The target is a chemoreceptor zinc-binding domain-containing protein from Bdellovibrio, or possibly one domain of it: MKTNDIVLAHAKYKLSLRNFVENGSELQVPDEDLLFWLRDNKRSLSHLPAFQHLEKEHEAFCNYVSAVLTLVDAGQRSQARELIKSEMFVLLSEEIVSSIAVLERAAK

The starting binder is a nanobody of 116 residues: QVQLQESGGGLVQPGGSLRLSCAASGDIDSILAMGWYRQSPGKQRELVATIVRVLGTDHVYSVKGRFTISRENAKNAWYLQMNSLKPEDTGVYYCHALPLGEPDSWGQGTQVTVSS

A model of the two together, with the target as the first chain:
Amino acid sequence: MKTNDIVLAHAKYKLSLRNFVENGSELQVPDEDLLFWLRDNKRSLSHLPAFQHLEKEHEAFCNYVSAVLTLVDAGQRSQARELIKSEMFVLLSEEIVSSIAVLERAAK
Amino acid sequence: QVQLQESGGGLVQPGGSLRLSCAASGDIDSILAMGWYRQSPGKQRELVATIVRVLGTDHVYSVKGRFTISRENAKNAWYLQMNSLKPEDTGVYYCHALPLGEPDSWGQGTQVTVSS
């Protein structure tokens, strides 16, 4: 999977999450494309600091999302909504996209 | 509303340690998430560590293994312990809070400089 495709997959996952929190839709797809991409490329790229950094950022994103999903499951949709609308969530997601670009340059 | 004030920044040699403190005032019981971000010159603000409160339980994450965020339940403060500091850690460190029903709150920032 090309880096452009994994950025798009991340954006699609965020849209699915937003729809789930706002509208009660089931989360259709977990963030598996980026997770699979990281797993599939770990052997060849894990020596790069940029790859290690992206792994940590993705872990942070997943932990944040887990908190959102836990709140929805507990009936706390307004709190879940606050978490996904926050500047913190925006910055966390933008860091992932930025780190993918840095990694693409480093892996050339 | 929540007001935030950072402290504990300064000049430190490589390999050294600093502990940053964030004092919060106002409606601190409404805080859903709290954390630390940093901004290096010419770069976007980036997450360092965060605590997200979910049903009374703290979910803790730190992007850097050398940095640890903590909070004392009886106090309106949270901390960033920074160990094994490197020149690349130089920047302005901001504490952050997300109160329920309010926009994110940011402190004014505290400068950390890691240099010989």

The site is mostly helical. On the target, hydrophobic side chains such as Tyr64, Leu71, Leu83, Met88, Leu91 and Leu92 lie among acidic ones, including Glu57, Glu82, Glu87 and Glu95. The nanobody meets this surface with all three CDR loops and part of its framework. Residues are numbered sequentially along each chain, not by an antibody scheme. Every structure and binding outcome here is computed, with no measurement behind it. Each round mutates the baseline, the best binder so far, and is compared with it.

The first round changes Leu98 to Tyr in CDR3, where the leucine rests against the target's Leu83 and Ser86. Predicted binding is reduced. The variant has no reliable placement on the target, so its contacts cannot be read, but a larger, polar-tipped ring may fit poorly in the leucine's space.

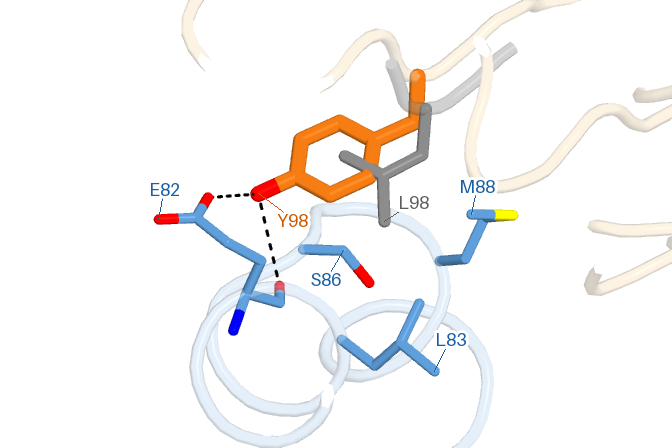
Leu98 to Tyr near the target's Glu82, Leu83, Ser86 and Met88, with the old side chain gray, the new one orange and target residues blue. Dashes in these pictures mark polar contacts in a single prediction; the text goes by what most predictions agree on, which may be fewer bonds.

The second round changes Thr57 to Ile, at a CDR2 position with no lasting target contact. Predicted binding is essentially unchanged, and the threonine stays. Although the binder's Trp106 gains packing against the target's Glu87, the isoleucine itself finds no partner, which probably explains why its extra hydrophobicity brings nothing.

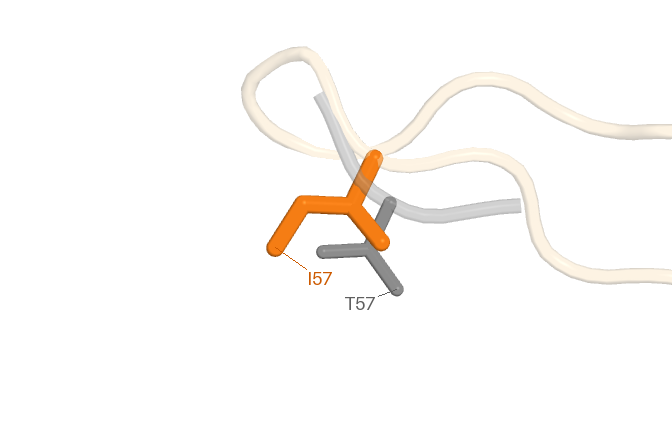
Thr57 to Ile, with no target residue close enough to be drawn.

The third round pairs Glu102 to Tyr with Asp104 to Phe in CDR3. Glu102 only grazes the target's Glu82. Asp104 packs against the target's Ser86 and Glu87 and hydrogen-bonds to the backbone of Glu87 and Met88, despite sharing Glu87's charge. The variant ranks lower, and its position is uncertain. Phenylalanine cannot make side-chain hydrogen bonds, a possible cost, though either mutation could be responsible.

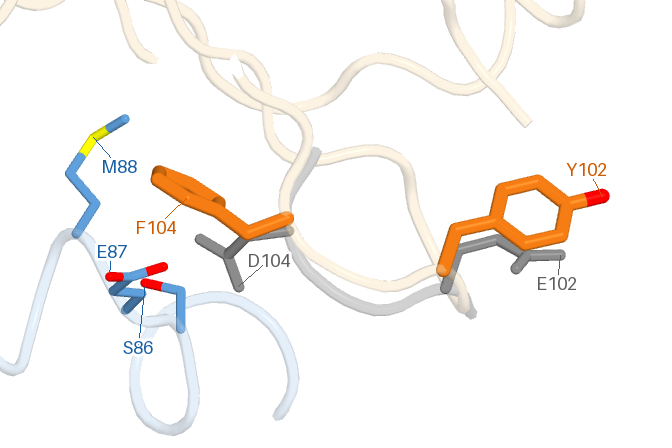
Asp104 to Phe and Glu102 to Tyr, with the target's Ser86, Glu87 and Met88.

The fourth round combines Leu32 to Ala, Val52 to Gly and Val54 to Asp. In CDR1, Leu32 lies against the target's Gln79 and Glu82. In CDR2, Val52 touches the target's Tyr64, Ala67 and Leu83, and Val54 its Ala67, Thr70 and Leu71. Computed binding goes down sharply, and no dependable complex emerges. Together the mutations strip away hydrophobic bulk and put a charge at a largely nonpolar patch, which plausibly undoes the packing.

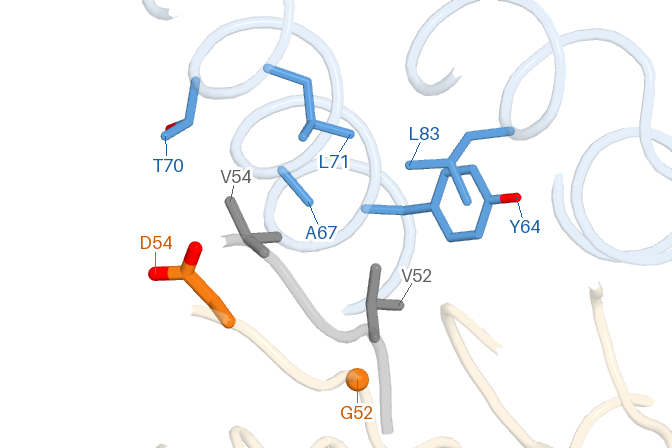
Val54 to Asp and Val52 to Gly, laid onto the earlier design's pose beside the target's Tyr64, Ala67, Thr70, Leu71 and Leu83.

The fifth round introduces Leu55 to Lys, Leu100 to Ala and Asp104 to Ala. Leu55 in CDR2 covers the target's Ala74, Leu100 in CDR3 brushes its Gln79 and Glu82, and Asp104 bonds to its backbone. The set is predicted to weaken binding greatly, leaving the pose unresolved. Lysine is an unlikely partner for an alanine methyl group, but the two truncations may matter as much.

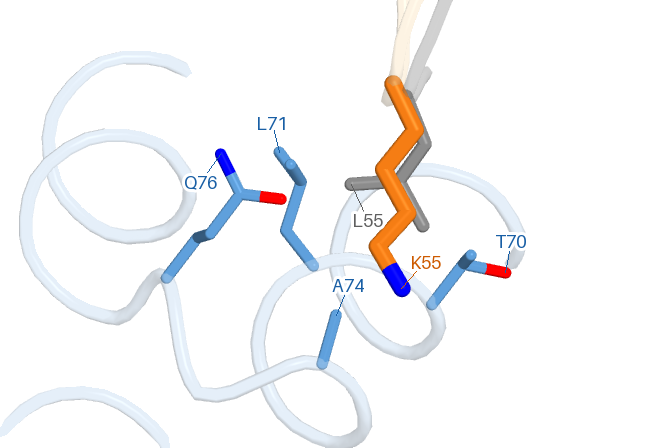
Leu55 to Lys near the target's Thr70, Leu71, Ala74 and Gln76.

The sixth round joins Leu32 to His with Leu98 to Tyr, replacing the leucines that meet the target's Gln79 and Glu82, and its Leu83 and Ser86, respectively. The variant ranks far lower and cannot be placed with confidence. Since Tyr98 alone cost less, the polar histidine ring probably adds a penalty of its own.

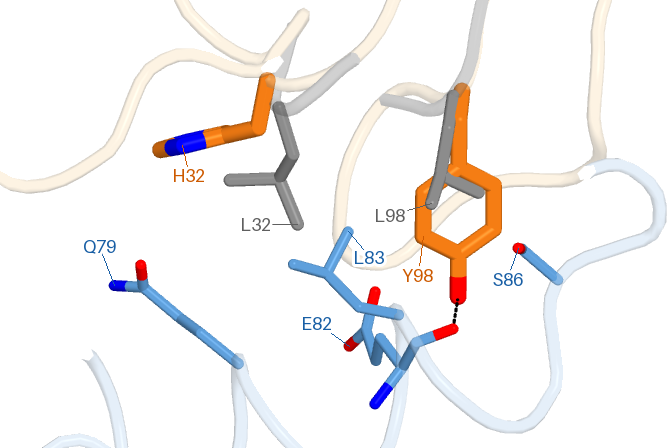
Leu98 to Tyr and Leu32 to His, with the target's Gln79, Glu82, Leu83 and Ser86.

The seventh round combines Leu98 to Tyr with Asp104 to Lys. Both original residues touch the target's Ser86, and the aspartate lies close to its Glu87. Predicted binding is reduced, again without a trustworthy pose. Lysine could in principle pair with Glu87, but the charge reversal evidently does not make up for the tyrosine.

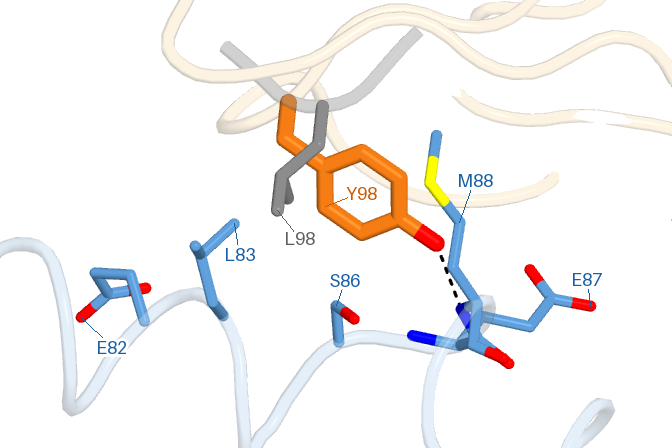
Leu98 to Tyr among the target's Glu82, Leu83, Ser86, Glu87 and Met88.

The eighth round changes Gly101 to Pro in CDR3, where the glycine makes only glancing contact with the target's Glu82. Computed binding goes down steeply, and the binder has no settled position. So faint a contact does not explain the loss. The loop may need a backbone shape that glycine allows and proline forbids.

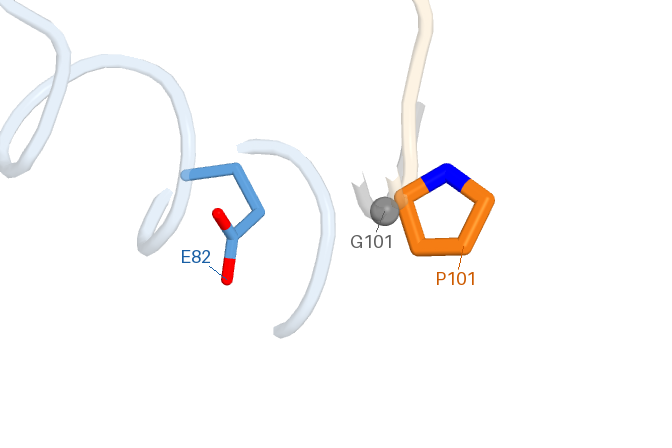
Gly101 to Pro beside the target's Glu82.

The ninth round changes Thr50 to Trp in CDR2, where the threonine packs against the target's Met88. The mutation is predicted to strengthen binding and enters the baseline. Tryptophan reaches the target's Asn63 and Tyr64, suggesting that a large ring fills space the threonine left open. Elsewhere, the binder's Arg45 gains a salt bridge to the target's Glu87, Leu32 shifts from the target's Glu82 to Leu83, and Asp104 leaves the target's Ser86.

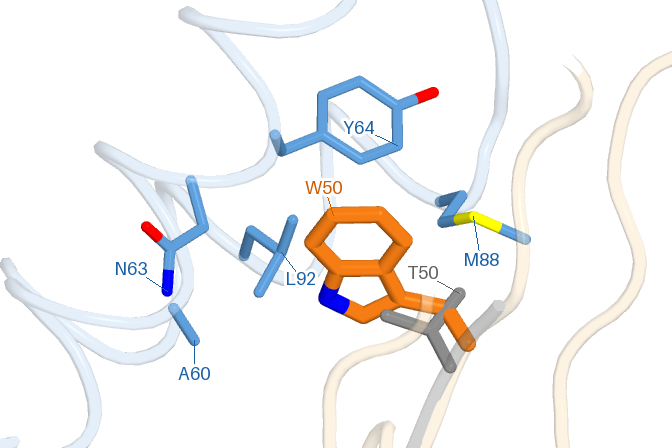
Thr50 to Trp, with the target's Ala60, Asn63, Tyr64, Met88 and Leu92.

The tenth round changes Asp104 to Tyr. In the new baseline, the aspartate's only notable relation to the target is its proximity to the like-charged Glu87. The variant ranks far lower and yields no credible pose. The contacts offer no explanation, since removing a repulsion might be expected to help. The ring may be hard to accommodate in this particular arrangement.

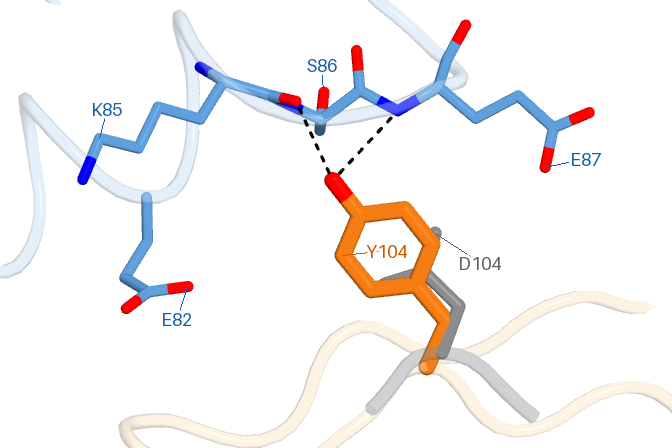
Asp104 to Tyr near the target's Glu82, Lys85, Ser86 and Glu87.

The eleventh round brings together Leu32 to Phe, Arg53 to Pro and Gly101 to Leu. Leu32 now rests on the target's Gln79 and Leu83, while Arg53 in CDR2 and Gly101 merely skim its Gln79 and Glu82, respectively. Predicted binding is greatly reduced, and the placement is unreliable. Crowding at position 32 and backbone strain in either loop are possible causes that cannot be separated.

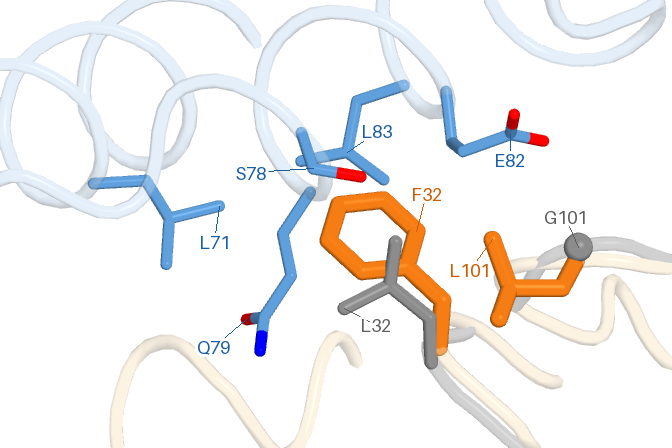
Leu32 to Phe and Gly101 to Leu, laid onto the earlier design's pose near the target's Leu71, Ser78, Gln79, Glu82 and Leu83.

The twelfth round makes Leu55 to Asp, Leu98 to Phe and Leu100 to Gln. These leucines pack, in turn, against the target's Ala74, its Leu83 and Ser86, and its Gln79 and Glu82. Computed binding goes down heavily, with no convincing complex. The result is consistent with a preference for aliphatic side chains here, though no single mutation can be blamed.

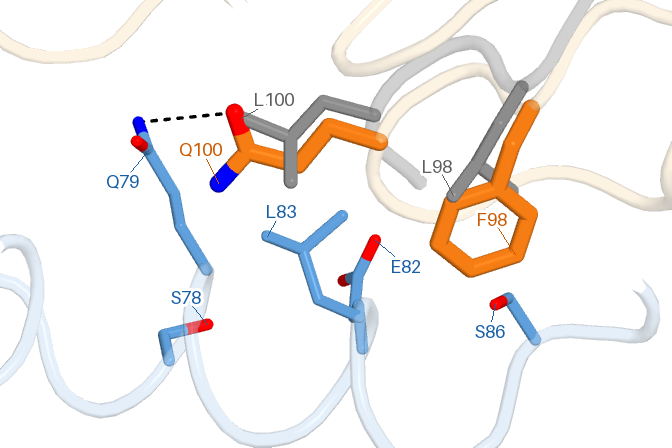
Leu98 to Phe and Leu100 to Gln, with the target's Ser78, Gln79, Glu82, Leu83 and Ser86.

The thirteenth round pairs Met34 to Ile with Leu55 to Ile. Met34 in CDR1 scarcely reaches the target's Met88, and Leu55 sits on its Ala74. Predicted binding is improved, and both mutations are carried forward. Ile55 keeps Ala74 and adds packing and a backbone hydrogen bond with the target's Gln76, while Ile34 makes no steady contact. Trp50 also gains the target's Ala60 and Leu92, although Val54 loses its Ala67. The benefit could come directly from Ile55 or indirectly from Ile34 adjusting the binder's own packing.

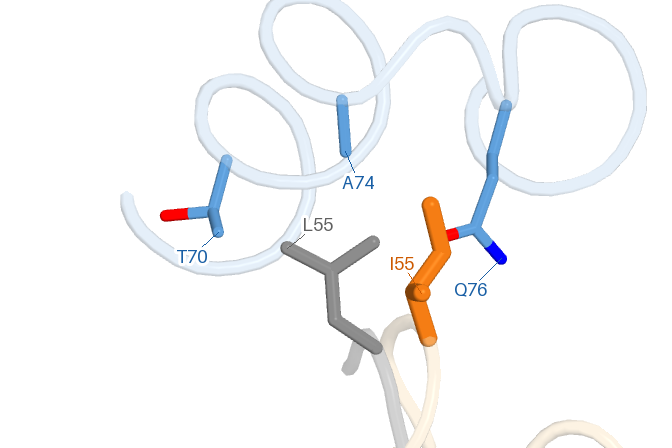
Leu55 to Ile beside the target's Thr70, Ala74 and Gln76.

The fourteenth round changes Leu32 to Gly, removing the side chain that lies on the target's Gln79 and Leu83. This is predicted to weaken binding severely. The glycine forms a backbone hydrogen bond to Gln79, and Leu98 replaces Leu100 against the target's Glu82, but these apparently cannot compensate for the lost packing. With alanine, histidine and phenylalanine also appearing only in poorer variants, leucine's size and shape seem well matched to this spot.

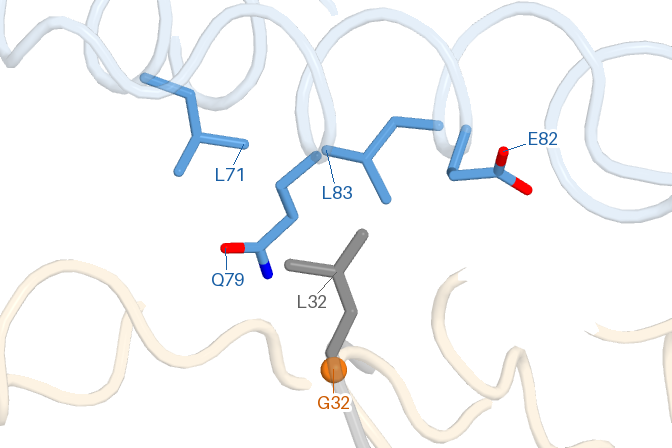
Leu32 to Gly, with the target's Leu71, Gln79, Glu82 and Leu83.

The fifteenth round returns Trp50 to Thr. The tryptophan by now spans the target's Ala60, Asn63, Tyr64, Met88 and Leu92. The variant ranks far lower, and its pose is no longer well defined. Threonine is presumably too short to bridge these residues, which supports the ring's role as an anchor.

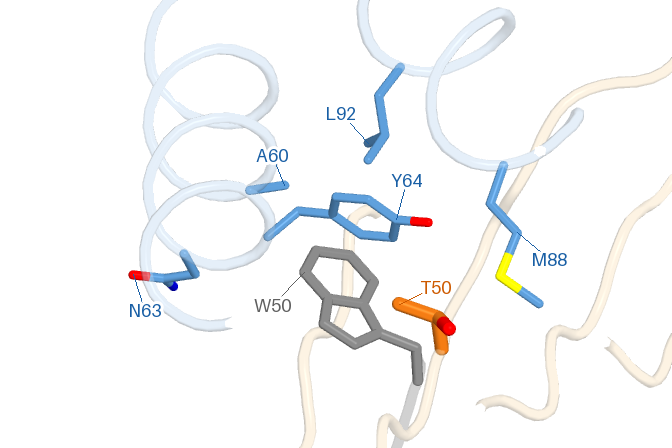
Trp50 to Thr among the target's Ala60, Asn63, Tyr64, Met88 and Leu92.

The sixteenth round changes Asp104 to Ser, taking a negative charge away from the target's Glu87. Computed binding goes down. Serine makes no persistent contact, while Trp50 loses the target's Ala60 and Met88, and Val52 loses its Ala67. Relieving the repulsion is apparently not enough, and position 104 may influence how the whole binder sits.

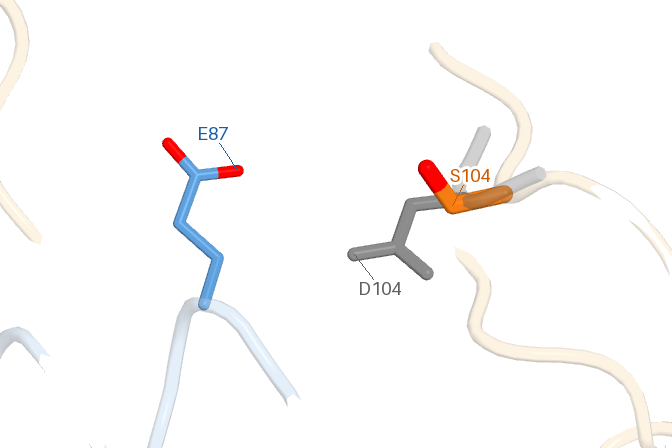
Asp104 to Ser near the target's Glu87.

The seventeenth round combines Trp50 to Phe, Ile55 to Leu and Asp104 to Tyr. Trp50 covers the target's patch around Tyr64 and Met88, Ile55 meets its Ala74 and Gln76, and Asp104 lies near its Glu87. Predicted binding is greatly improved, and all three are kept. Phe50 retains Ala60, Tyr64 and Met88, Leu55 touches only Ala74, and Tyr104 hydrogen-bonds to Glu87. Leu32 also regains the target's Glu82. Tyr104 was strongly unfavorable alongside both Trp50 and Leu55 in the tenth round, so its effect seems to depend on context. The smaller ring at 50, or Ile34, may allow a seating that suits it, but no variant isolates the cause.

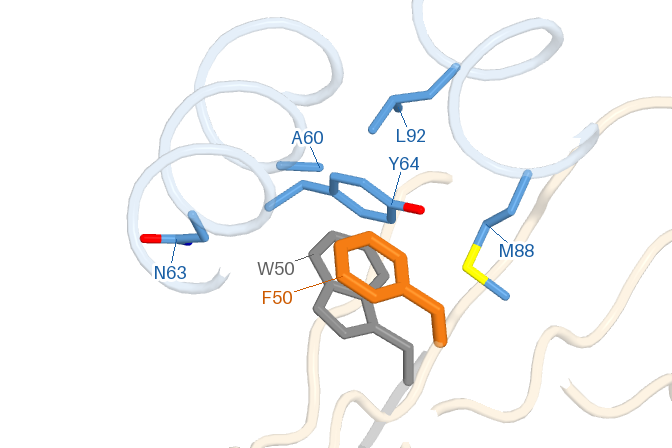
Trp50 to Phe, with the target's Ala60, Asn63, Tyr64, Met88 and Leu92.

This variant is the best overall, ranking far above the start with a confidently predicted interface. It carries Met34 to Ile, Thr50 to Phe and Asp104 to Tyr, with position 55 back at its original leucine.

Its sequence is: QVQLQESGGGLVQPGGSLRLSCAASGDIDSILAIGWYRQSPGKQRELVAFIVRVLGTDHVYSVKGRFTISRENAKNAWYLQMNSLKPEDTGVYYCHALPLGEPYSWGQGTQVTVSS

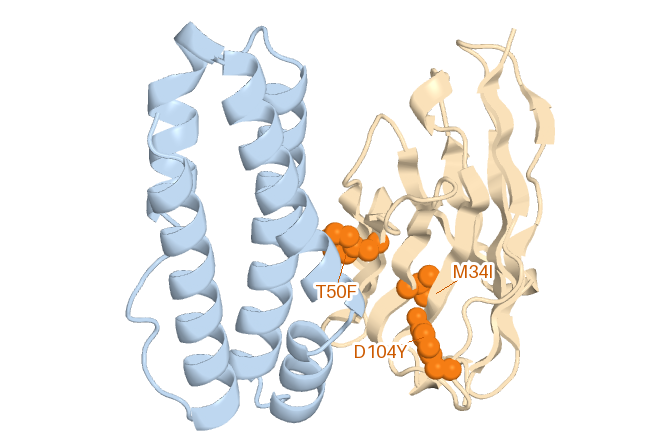
The final complex, with the target pale blue, the binder pale orange and the side chains that differ from the start as orange spheres.

For this target, the predictions favor a hydrophobic center built around an aromatic residue at binder position 50, facing the target's Ala60, Tyr64 and Met88. Around it they favor aliphatic side chains: Leu32 against the target's Gln79, Glu82 and Leu83, valines at 52 and 54 along its helix from Tyr64 to Leu71, leucine or isoleucine at 55 over its Ala74, and Leu98 by its Ser86. Framework residues, untested by mutation, complete the modelled interface: Tyr37 and Leu47 cover the target's Leu91, Met88 and Leu92, and Lys64 forms salt bridges with its Glu57 and Glu95. At 104, a tyrosine bonded to the target's Glu87 is favored, but only as seen together with Phe50 and Ile34.

The predictions disfavor shrinking positions 32 or 50 to a small residue, placing tyrosine at 98 or proline at 101, and simply removing the charge at 104. Charged residues at 54 and 55 also look unfavorable, although that evidence comes only from combined mutations.